Editing a nanobody against an Erwiniaceae carrier domain-containing protein

The target is a carrier domain-containing protein from Erwiniaceae: MIDIINTFVERNTGHQYNNDLLTMNVYDAGLDSLLLVGLIVELEANSGKILPEDKLEKMISEDFTFGEIINAFSE

The starting nanobody, numbered sequentially along its chain: EVQLVESGGGLVQPGGSLRLSCAASGRTDGIKAMGWYRQAPGKGRELVAGILVRRGYAGYADSVKGRFTISRDNAKNTLYLQMNSLRPEDTAVYYCAFLKNVRAWFREEAIAYWGQGTLVTVSS

Modelled complex:
């Protein structure tokens, strides 16, 4: 899952953070709300898991790290 | 039910500015996000800017970042798009959309409410 996130972030921001991503807040990495929702939709498609709407709203409205987003897909 | 009416389109010179408005009537209960889309002649419709209802966090397509600003006025139930430094490639019909699910930003078939569109022409 981290490889998918790194590819998405590089494609949309030009930055490669590699493993440093896990502790970074998503909005500090250069994403805005549109890109963050786009990332989550891509992760849902790749994992086959659809997050509950209340969890998605919390993740896009609060200071989540990429590591915490990955953990949401693990339960 | 929500009805959306766009206004503010027109003919403008390159480098000019326009402010689009989207007036919503009816009940907006359950709306989670809003957005502006555009469709240039012969092209598909594309998302230009979006805003979250909850915290007002905005996002933009790369082609408009730094030039366009999405905003809303909760008291008037109105969504705005301030467009500055307009270019000929910004010529399109602009549509507002109200979404019951933020995922619909990327799945137009799931969008709950669309406006009728307003034409913006940028030409010297």
């Amino acid at each position: 899952m981290i490889d998918i996130i790194n590819t998405f972030v590089e494609r949309n921001t030009g930055h490669q953070y590699n493993n440093d991503l896990l502790t970074m807040n998503v909005y500090d990495a250069g994403l805005d709300s549109l890109l963050l929702v786009g990332l989550i939709v891509e992760l849902e498609a790749n994992s086959g898991k659809i997050l509950p709407e209340d969890k998605l709203e919390k993740m896009i409205s609060e200071d989540f790290t990429f590591g915490e987003i990955i953990n949401a897909f693990s339960e | 039910e929500v009805q959306l009416v766009e206004s503010g389109g027109g003919l403008v010179q390159p480098g000019g500015s326009l402010r689009l408005s989207c007036a919503a009537s009816g009940r907006t209960d359950g709306i989670k996000a809003m957005g502006w889309y555009r469709q240039a002649p012969g092209k598909g419709r594309e998302l230009v800017a979006g805003i979250l209802v909850r915290r007002g966090y905005a996002g933009y397509a790369d082609s408009v970042k730094g030039r366009f600003t999405i905003s809303r006025d909760n008291a008037k139930n109105t969504l705005y798009l301030q467009m500055n430094s307009l270019r000929p490639e910004d010529t399109a019909v602009y549509y507002c959309a109200f979404l019951k699910n933020v995922r619909a930003w990327f799945r137009e078939e799931a969008i709950a409410y669309w406006g009728q569109g307003t034409l913006v022409t940028v030409s010297s």

All structures and binding outcomes here are computed predictions, not measurements.

The starting design is the first parent, the best so far against which an edit is judged. Its Tyr57, in the CDR2 loop, rests against target Tyr27 and Ser61 and hydrogen-bonds through its backbone to target Ser33. Would you rate Tyr57Arg as positive, negative or null for predicted affinity? Positive, most likely, and this design becomes the parent. Arginine keeps those contacts, adds a salt bridge to target Asp63 and takes over from binder Arg55 in bonding to the Ser61 backbone. A long, positive side chain plausibly suits this acidic edge.

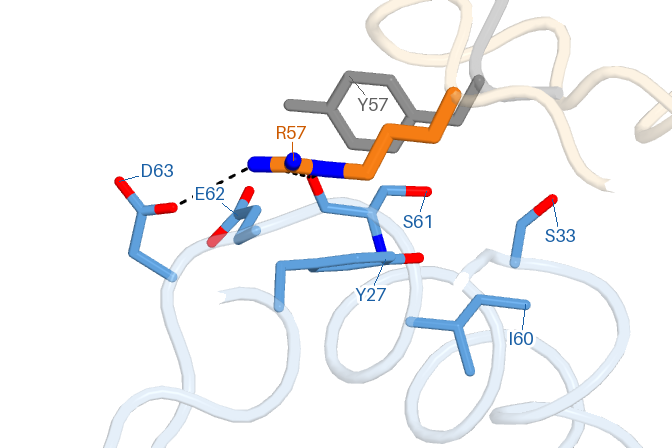
Tyr57Arg near target Tyr27, Ser33, Ser61 and Asp63, with the old side chain gray, the new one orange and target residues blue. Here and below, any dashes link polar atoms that lie close in one sampled model; the discussion ignores those that don't recur across predictions.

Binder Gly50, in CDR2, only grazes target Ser33 and Leu34. Is the predicted effect of Gly50Asp enhancing, neutral or detrimental? Strongly detrimental. The aspartate hydrogen-bonds to Ser33 and touches Leu34, but binder Arg57 loses its backbone bond to Ser33 and binder Phe106 leaves Leu34. Burying a charge beside a leucine probably costs more than the new bond repays.

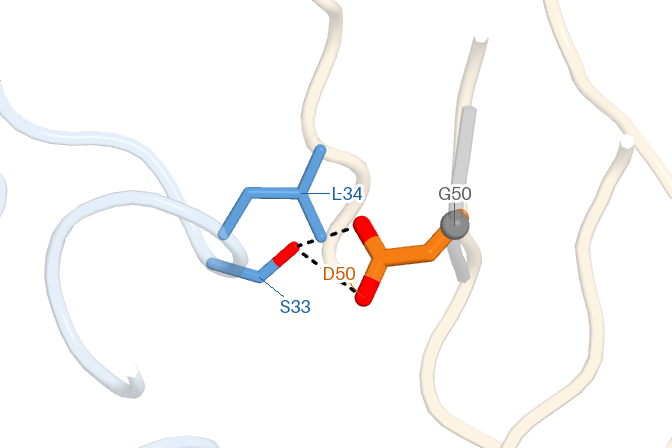
Gly50Asp beside target Ser33 and Leu34.

Near Gly50 in CDR2, Leu52 lies against target Ser33 and Ile60, and the backbone of Gly59 bonds to Ser33. What would you expect Gly50Thr + Leu52Phe + Gly59Tyr to do to binding, if anything? Probably weaken it, the prediction says. Thr50 finds no lasting partner, Phe52 keeps the leucine's contacts, and Tyr59 trades the Ser33 bond for contact with target Asp32 and Leu34. Binder Arg57 also leaves target Ser61. The added bulk may shift the loop, though no single edit can be blamed.

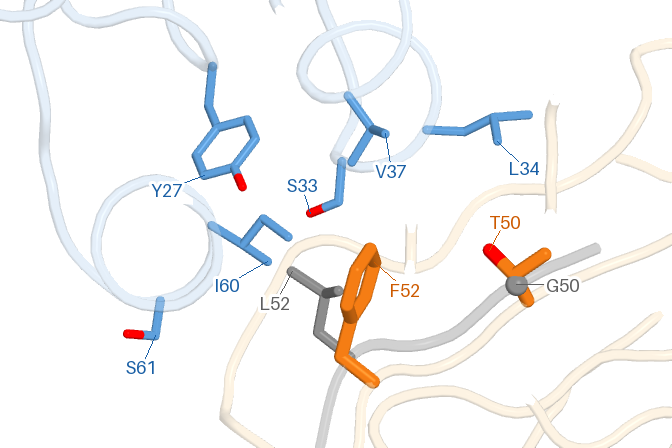
Leu52Phe and Gly50Thr near target Ser33, Leu34 and Ile60.

Binder Arg57 reaches target Tyr27, Ser33, Ser61 and Asp63. In CDR3, Val102 nestles against target Val37, Leu56 and Ile60, while Arg103 forms a salt bridge with target Glu44, bonds to the Leu51 backbone and leans on Leu56. Is Arg57Thr + Val102Tyr + Arg103His expected to keep, gain or lose binding? It is likely to lose a great deal. The model cannot place this design reliably, so there are no new contacts to read. Shortening both arginines or crowding the valine's hydrophobic site could each contribute.

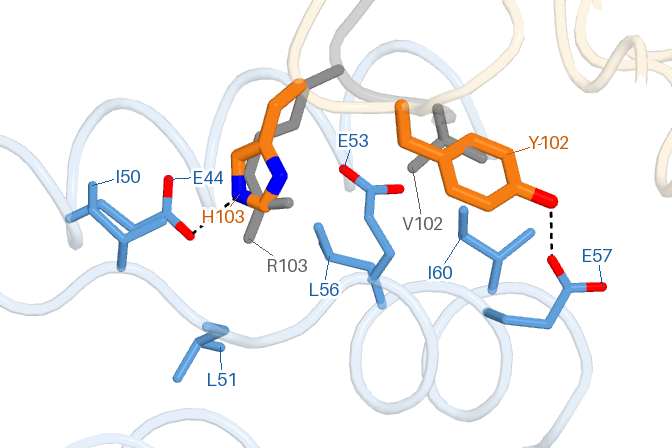
Arg103His and Val102Tyr near target Glu44, Leu51, Leu56 and Ile60.

Would Arg57Ala alone, removing the side chain that meets target Tyr27, Ser61 and Asp63, hurt the binder's grip? No, predicted binding holds about steady, and the parent stays. Alanine keeps the backbone bond to target Ser33, while binder Arg55 moves in on Tyr27 and Ser61. The neighbor seems to cover for the loss, so the earlier gain need not have come from the Asp63 salt bridge alone.

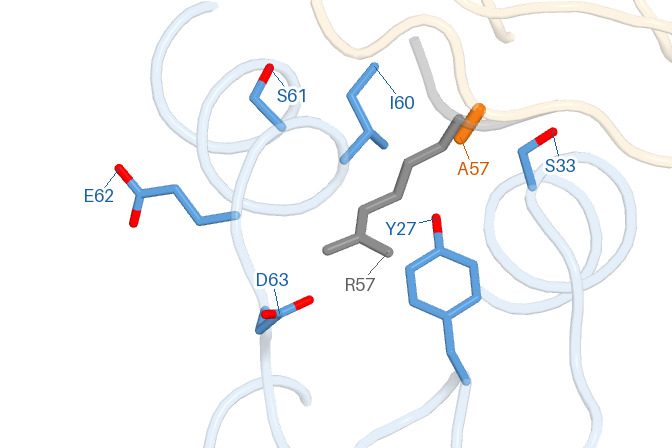
Arg57Ala near target Tyr27, Ser33, Ser61 and Asp63.

Binder Arg54, in CDR2, touches target Ser61 and forms a salt bridge with target Glu62. Which word fits the predicted binding of Arg54Asn, stronger or weaker? Neither; it is about equal, and the edit is not kept. Asparagine stays against Ser61 and hydrogen-bonds to it. That bond may offset the lost salt bridge, or the bridge may have been worth little.

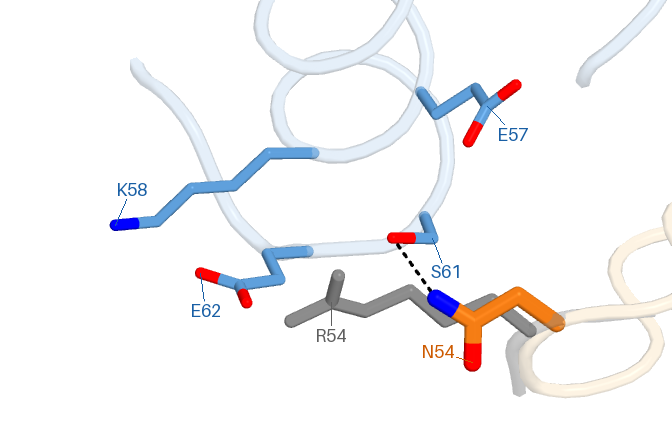
Arg54Asn near target Ser61 and Glu62.

Binder Leu52 touches target Ser33 and Ile60, Ala58 bonds to Ser33 through its backbone, and Arg103 holds target Glu44, Leu51 and Leu56. Is Leu52Phe + Ala58Thr + Arg103Trp positive, negative or null for predicted affinity? Very negative, most likely. No trustworthy binding arrangement emerges. The new rings may be too bulky, or threonine may disturb the backbone beside Ser33, but these effects cannot be separated.

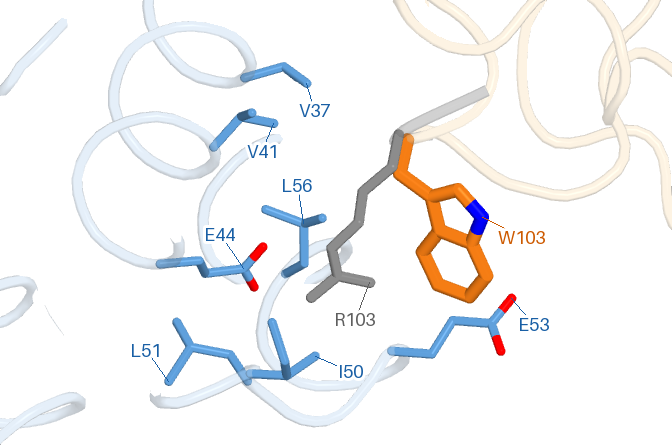
Arg103Trp near target Val41, Glu44, Leu51 and Leu56.

How would you classify the predicted effect of Leu52Arg, which replaces the CDR2 leucine lying on target Ser33 and Ile60: enhancing, neutral or detrimental? Detrimental. Arginine keeps Ile60, forms a salt bridge with target Glu57 and bonds to target Ser61. However, it gives up Ser33, binder Lys32 no longer rests on Glu57, and binder Arg54 loses Ser61 and Glu62. The newcomer appears to compete with its positive neighbors where a compact hydrophobic residue already fits.

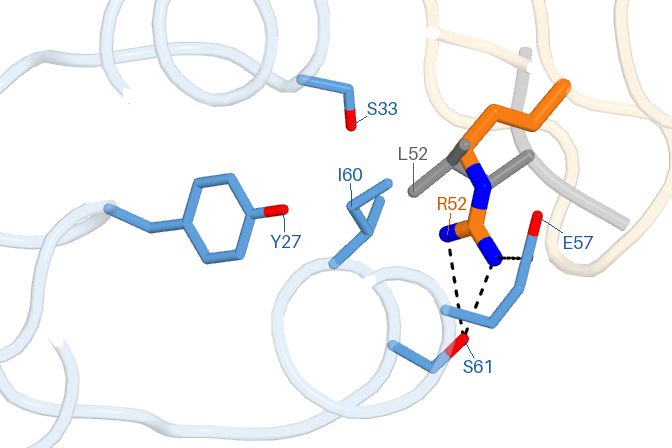
Leu52Arg near target Ser33, Glu57, Ile60 and Ser61.

What might Gly50Ile do to the strength of binding, given the glycine's faint contact with target Ser33 and Leu34? Probably weaken it, by the model's estimate. Isoleucine makes hardly more contact, and binder Val102 loses touch with target Val37. Since both a charged and a hydrophobic replacement fare poorly, the likely problem is lack of room.

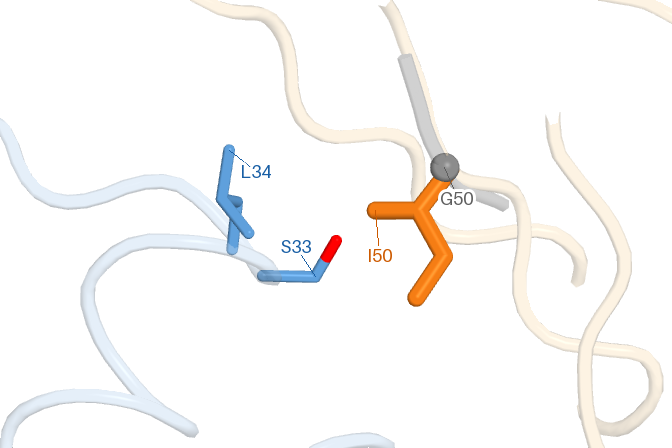
Gly50Ile beside target Ser33 and Leu34.

Binder Lys32, in CDR1, lies along target Glu57 and forms a salt bridge with it. Should we expect Lys32Pro to keep, gain or lose binding? It is likely to lose binding. Proline still touches Glu57 but cannot pair with its charge, and binder Val102 slips off target Val37. The missing charge is a plausible cause, although proline's rigid backbone could also matter.

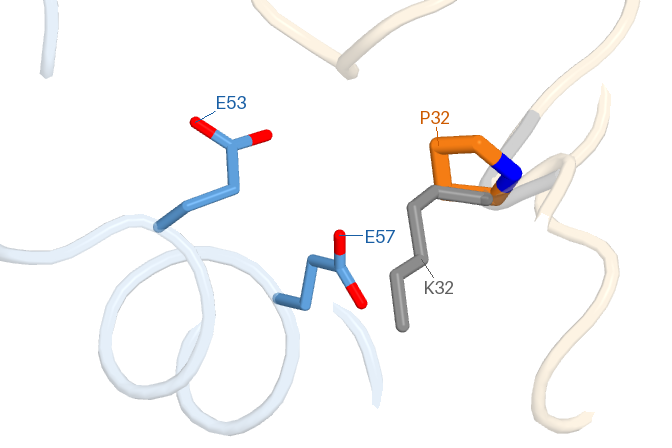
Lys32Pro near target Glu53 and Glu57.

Would Arg103Asn, changing the CDR3 residue that reaches target Glu44, Leu51 and Leu56, hurt the binder's grip? Yes, it is predicted to weaken binding severely. Only the Leu56 contact survives. Short, polar asparagine seems to supply neither the reach to Glu44 nor enough hydrocarbon surface for the hydrophobic residues nearby.

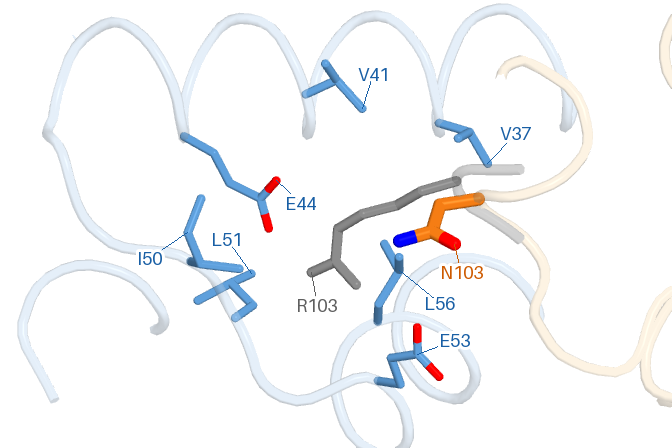
Arg103Asn near target Val41, Glu44, Leu51 and Leu56.

Binder Gly59 bonds to target Ser33 through its backbone. Is modelled binding with Gly59Ile stronger or weaker? Much weaker. Isoleucine presses on Ser33 in place of that bond, and the disturbance spreads: binder Lys32 loses its salt bridge, binder Leu52 leaves Ser33, and binder Asp62 comes close to the likewise negative target Asp32. Glycine probably permits a close approach that a bulky side chain prevents.

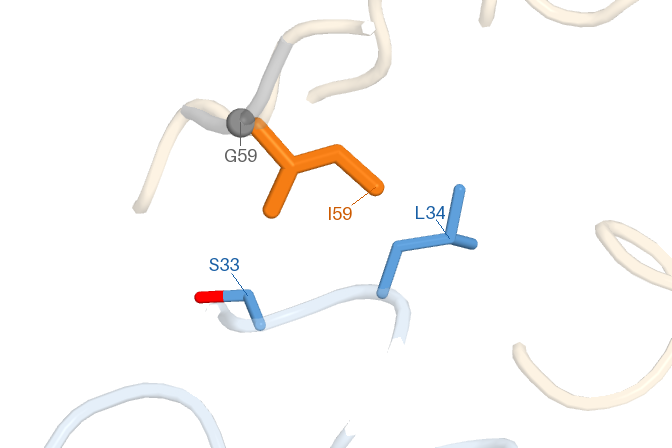
Gly59Ile near target Ser33 and Leu34, with the old binder laid onto the new pose.

In the parent, CDR2's Arg55 touches target Glu62 and pairs with target Asp63. In CDR3, Arg103 holds target Glu44, Leu51 and Leu56, and Phe106 sits on target Leu34 and Val37. Would you rate Arg55Glu + Arg103Leu + Phe106Tyr as positive, negative or null for predicted affinity? Positive, most likely, and all three edits pass into the new parent. Leu103 settles against target Ile40, Val41 and Leu56, while binder Arg107 takes over the Glu44 salt bridge. Tyr106 covers Val37, Gly38 and Val41 and hydrogen-bonds to the Leu34 backbone. Glu55 touches target Ser61, although binder Arg54 and Arg57 lose contacts there. Better coverage of the hydrophobic helix face, with Glu44 still paired, may explain the gain, but the credit belongs to the set.

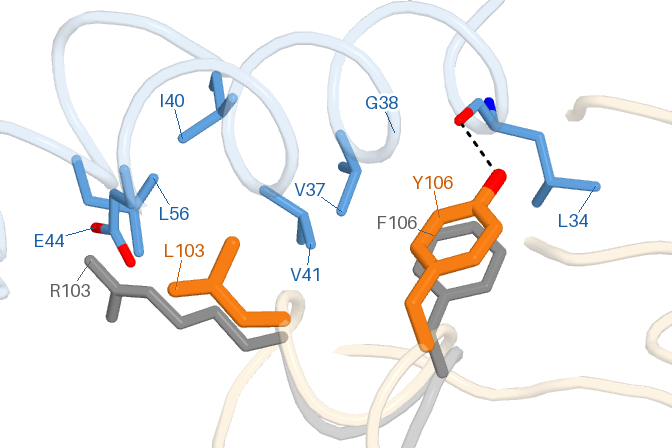
Arg103Leu and Phe106Tyr near target Leu34, Val37, Ile40, Val41, Glu44 and Leu56.

Binder Arg57 now touches target Tyr27 and bonds to Ser33, CDR3's Leu99 has no regular target partner, and Tyr106 bonds to target Leu34 while covering Val37, Gly38 and Val41. Is the predicted effect of Arg57Tyr + Leu99Val + Tyr106Phe enhancing, neutral or detrimental? Highly detrimental. The model finds no dependable docking. Two edits undo earlier changes, and one of those removes the hydroxyl available for bonding to Leu34, but the valine could share the blame.

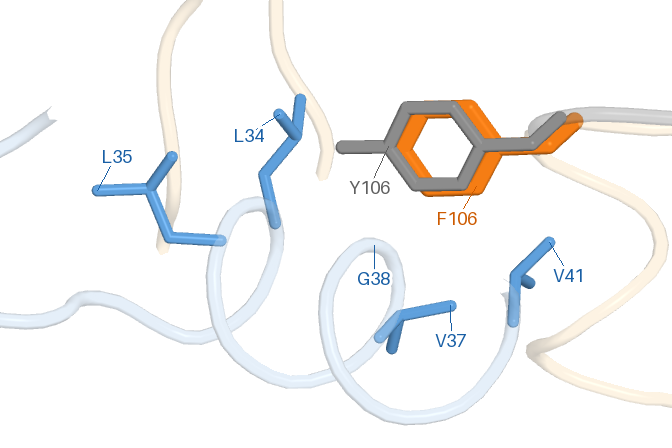
Tyr106Phe near target Leu34, Val37, Gly38 and Val41.

In this parent too, Gly50 merely brushes target Ser33 and Leu34. What would you expect Gly50Ile to do to binding here? Probably weaken it sharply, with no reliable complex predicted. The changes elsewhere in the binder do not appear to have made room for this side chain.

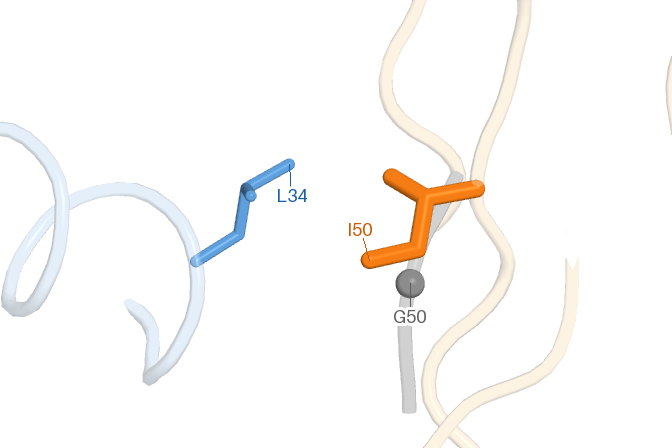
Gly50Ile beside target Leu34.

Binder Lys32 still forms its salt bridge with target Glu57. Is Lys32Arg expected to keep, gain or lose binding? It is likely to gain binding, and this design becomes the parent. The salt bridge persists, and the only other change is that binder Glu55 comes near Glu57, a repulsive pairing. The contacts therefore do not explain the gain, though arginine's broad charged tip may engage the glutamate better.

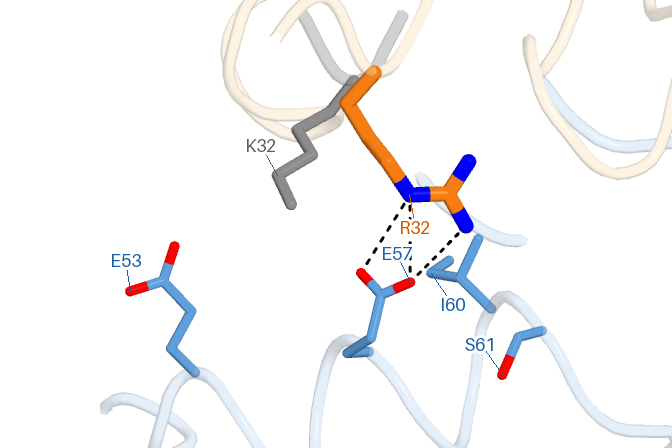
Lys32Arg near target Glu53, Glu57, Ile60 and Ser61.

Binder Arg32 pairs with target Glu57, Gly50 skims target Ser33 and Leu34, and CDR3's Asn101 lightly meets target Glu53 and Leu56. Would Arg32Tyr + Gly50Tyr + Asn101Phe hurt the binder's grip? Yes, predicted binding falls steeply, and the binder's placement becomes uncertain. Losing the charge at 32 and filling position 50 both echo earlier setbacks, while the phenylalanine's part is unknown.

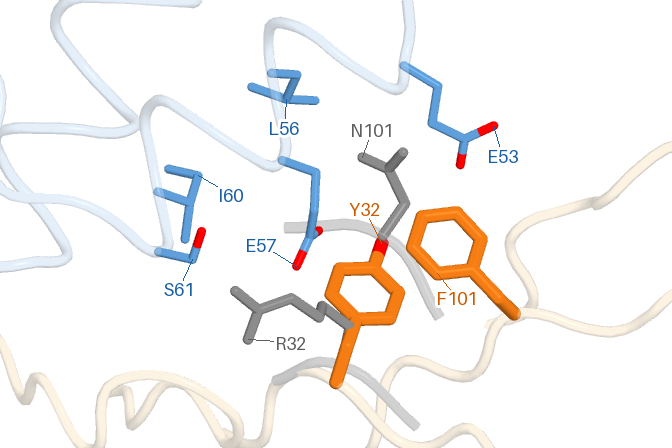
Arg32Tyr and Asn101Phe near target Glu53, Leu56 and Glu57, with the variant laid onto the earlier design's pose.

Binder Leu99 makes no sustained contact with the target. Which describes the predicted binding of Leu99Ile, stronger or weaker? Weaker. Isoleucine makes no sustained contact either, so the interface offers no explanation. Branching closer to the backbone might alter how CDR3 is held.

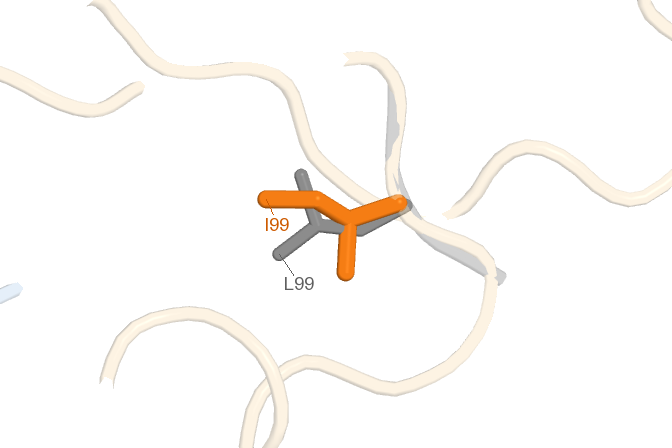
Leu99Ile, with no target residue close enough to be drawn.

Binder Tyr106 bonds to the backbone of target Leu34 and spreads over Val37, Gly38 and Val41. Is Tyr106Asn positive, negative or null for predicted affinity? Strongly negative, most likely. Asparagine retains only Val41, and binder Val102 loses target Leu56. A small polar group probably cannot replace a ring that both covers the helix and carries a hydroxyl to its backbone.

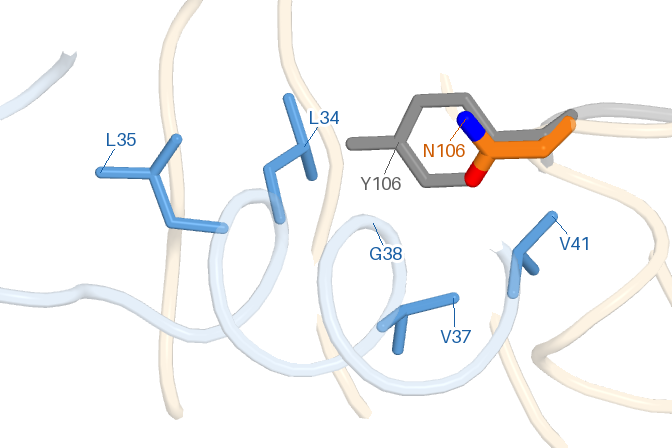
Tyr106Asn near target Leu34, Val37, Gly38 and Val41.

The best design overall carries Lys32Arg + Arg55Glu + Tyr57Arg + Arg103Leu + Phe106Tyr. It is predicted to bind far better than the starting nanobody, with moderate confidence in the modelled interface.

Its sequence is: EVQLVESGGGLVQPGGSLRLSCAASGRTDGIRAMGWYRQAPGKGRELVAGILVREGRAGYADSVKGRFTISRDNAKNTLYLQMNSLRPEDTAVYYCAFLKNVLAWYREEAIAYWGQGTLVTVSS

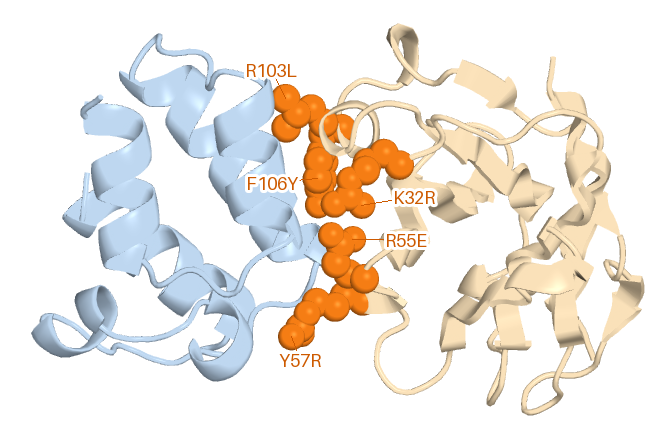
The whole final complex, with the target pale blue, the binder pale orange and the side chains that differ from the start as orange spheres.

Against this target, the predictions favor hydrophobic cover for the helical surface formed by target Leu34, Val37, Gly38, Val41, Leu56 and Ile60. Binder Leu47, Leu52, Val102, Leu103, Trp105 and Tyr106 provide it, though Leu47 and Trp105 are never varied. Position 106 appears to need an aromatic ring, with tyrosine adding a hydrogen bond. Position 103 accommodates arginine, or leucine in a design where Arg107 pairs with target Glu44. Asparagine is disfavored at both.

They also favor a close backbone fit, with binder residues 57 to 59 bonding to target Ser33 and Tyr60 to target Asp32. Glycine is preferred at binder positions 50 and 59, where every design with a larger residue fares worse.

Around that core, the predictions favor well-placed positive charge, most clearly arginine at binder position 32 facing target Glu57. Arginine at 57 outperforms tyrosine, yet alanine there and asparagine at 54 are tolerated while Arg55 is present, so not every salt bridge looks essential. They argue against arginine at 52, proline at 32, and assuming that a residue out of the target's reach, such as Leu99, is free to change.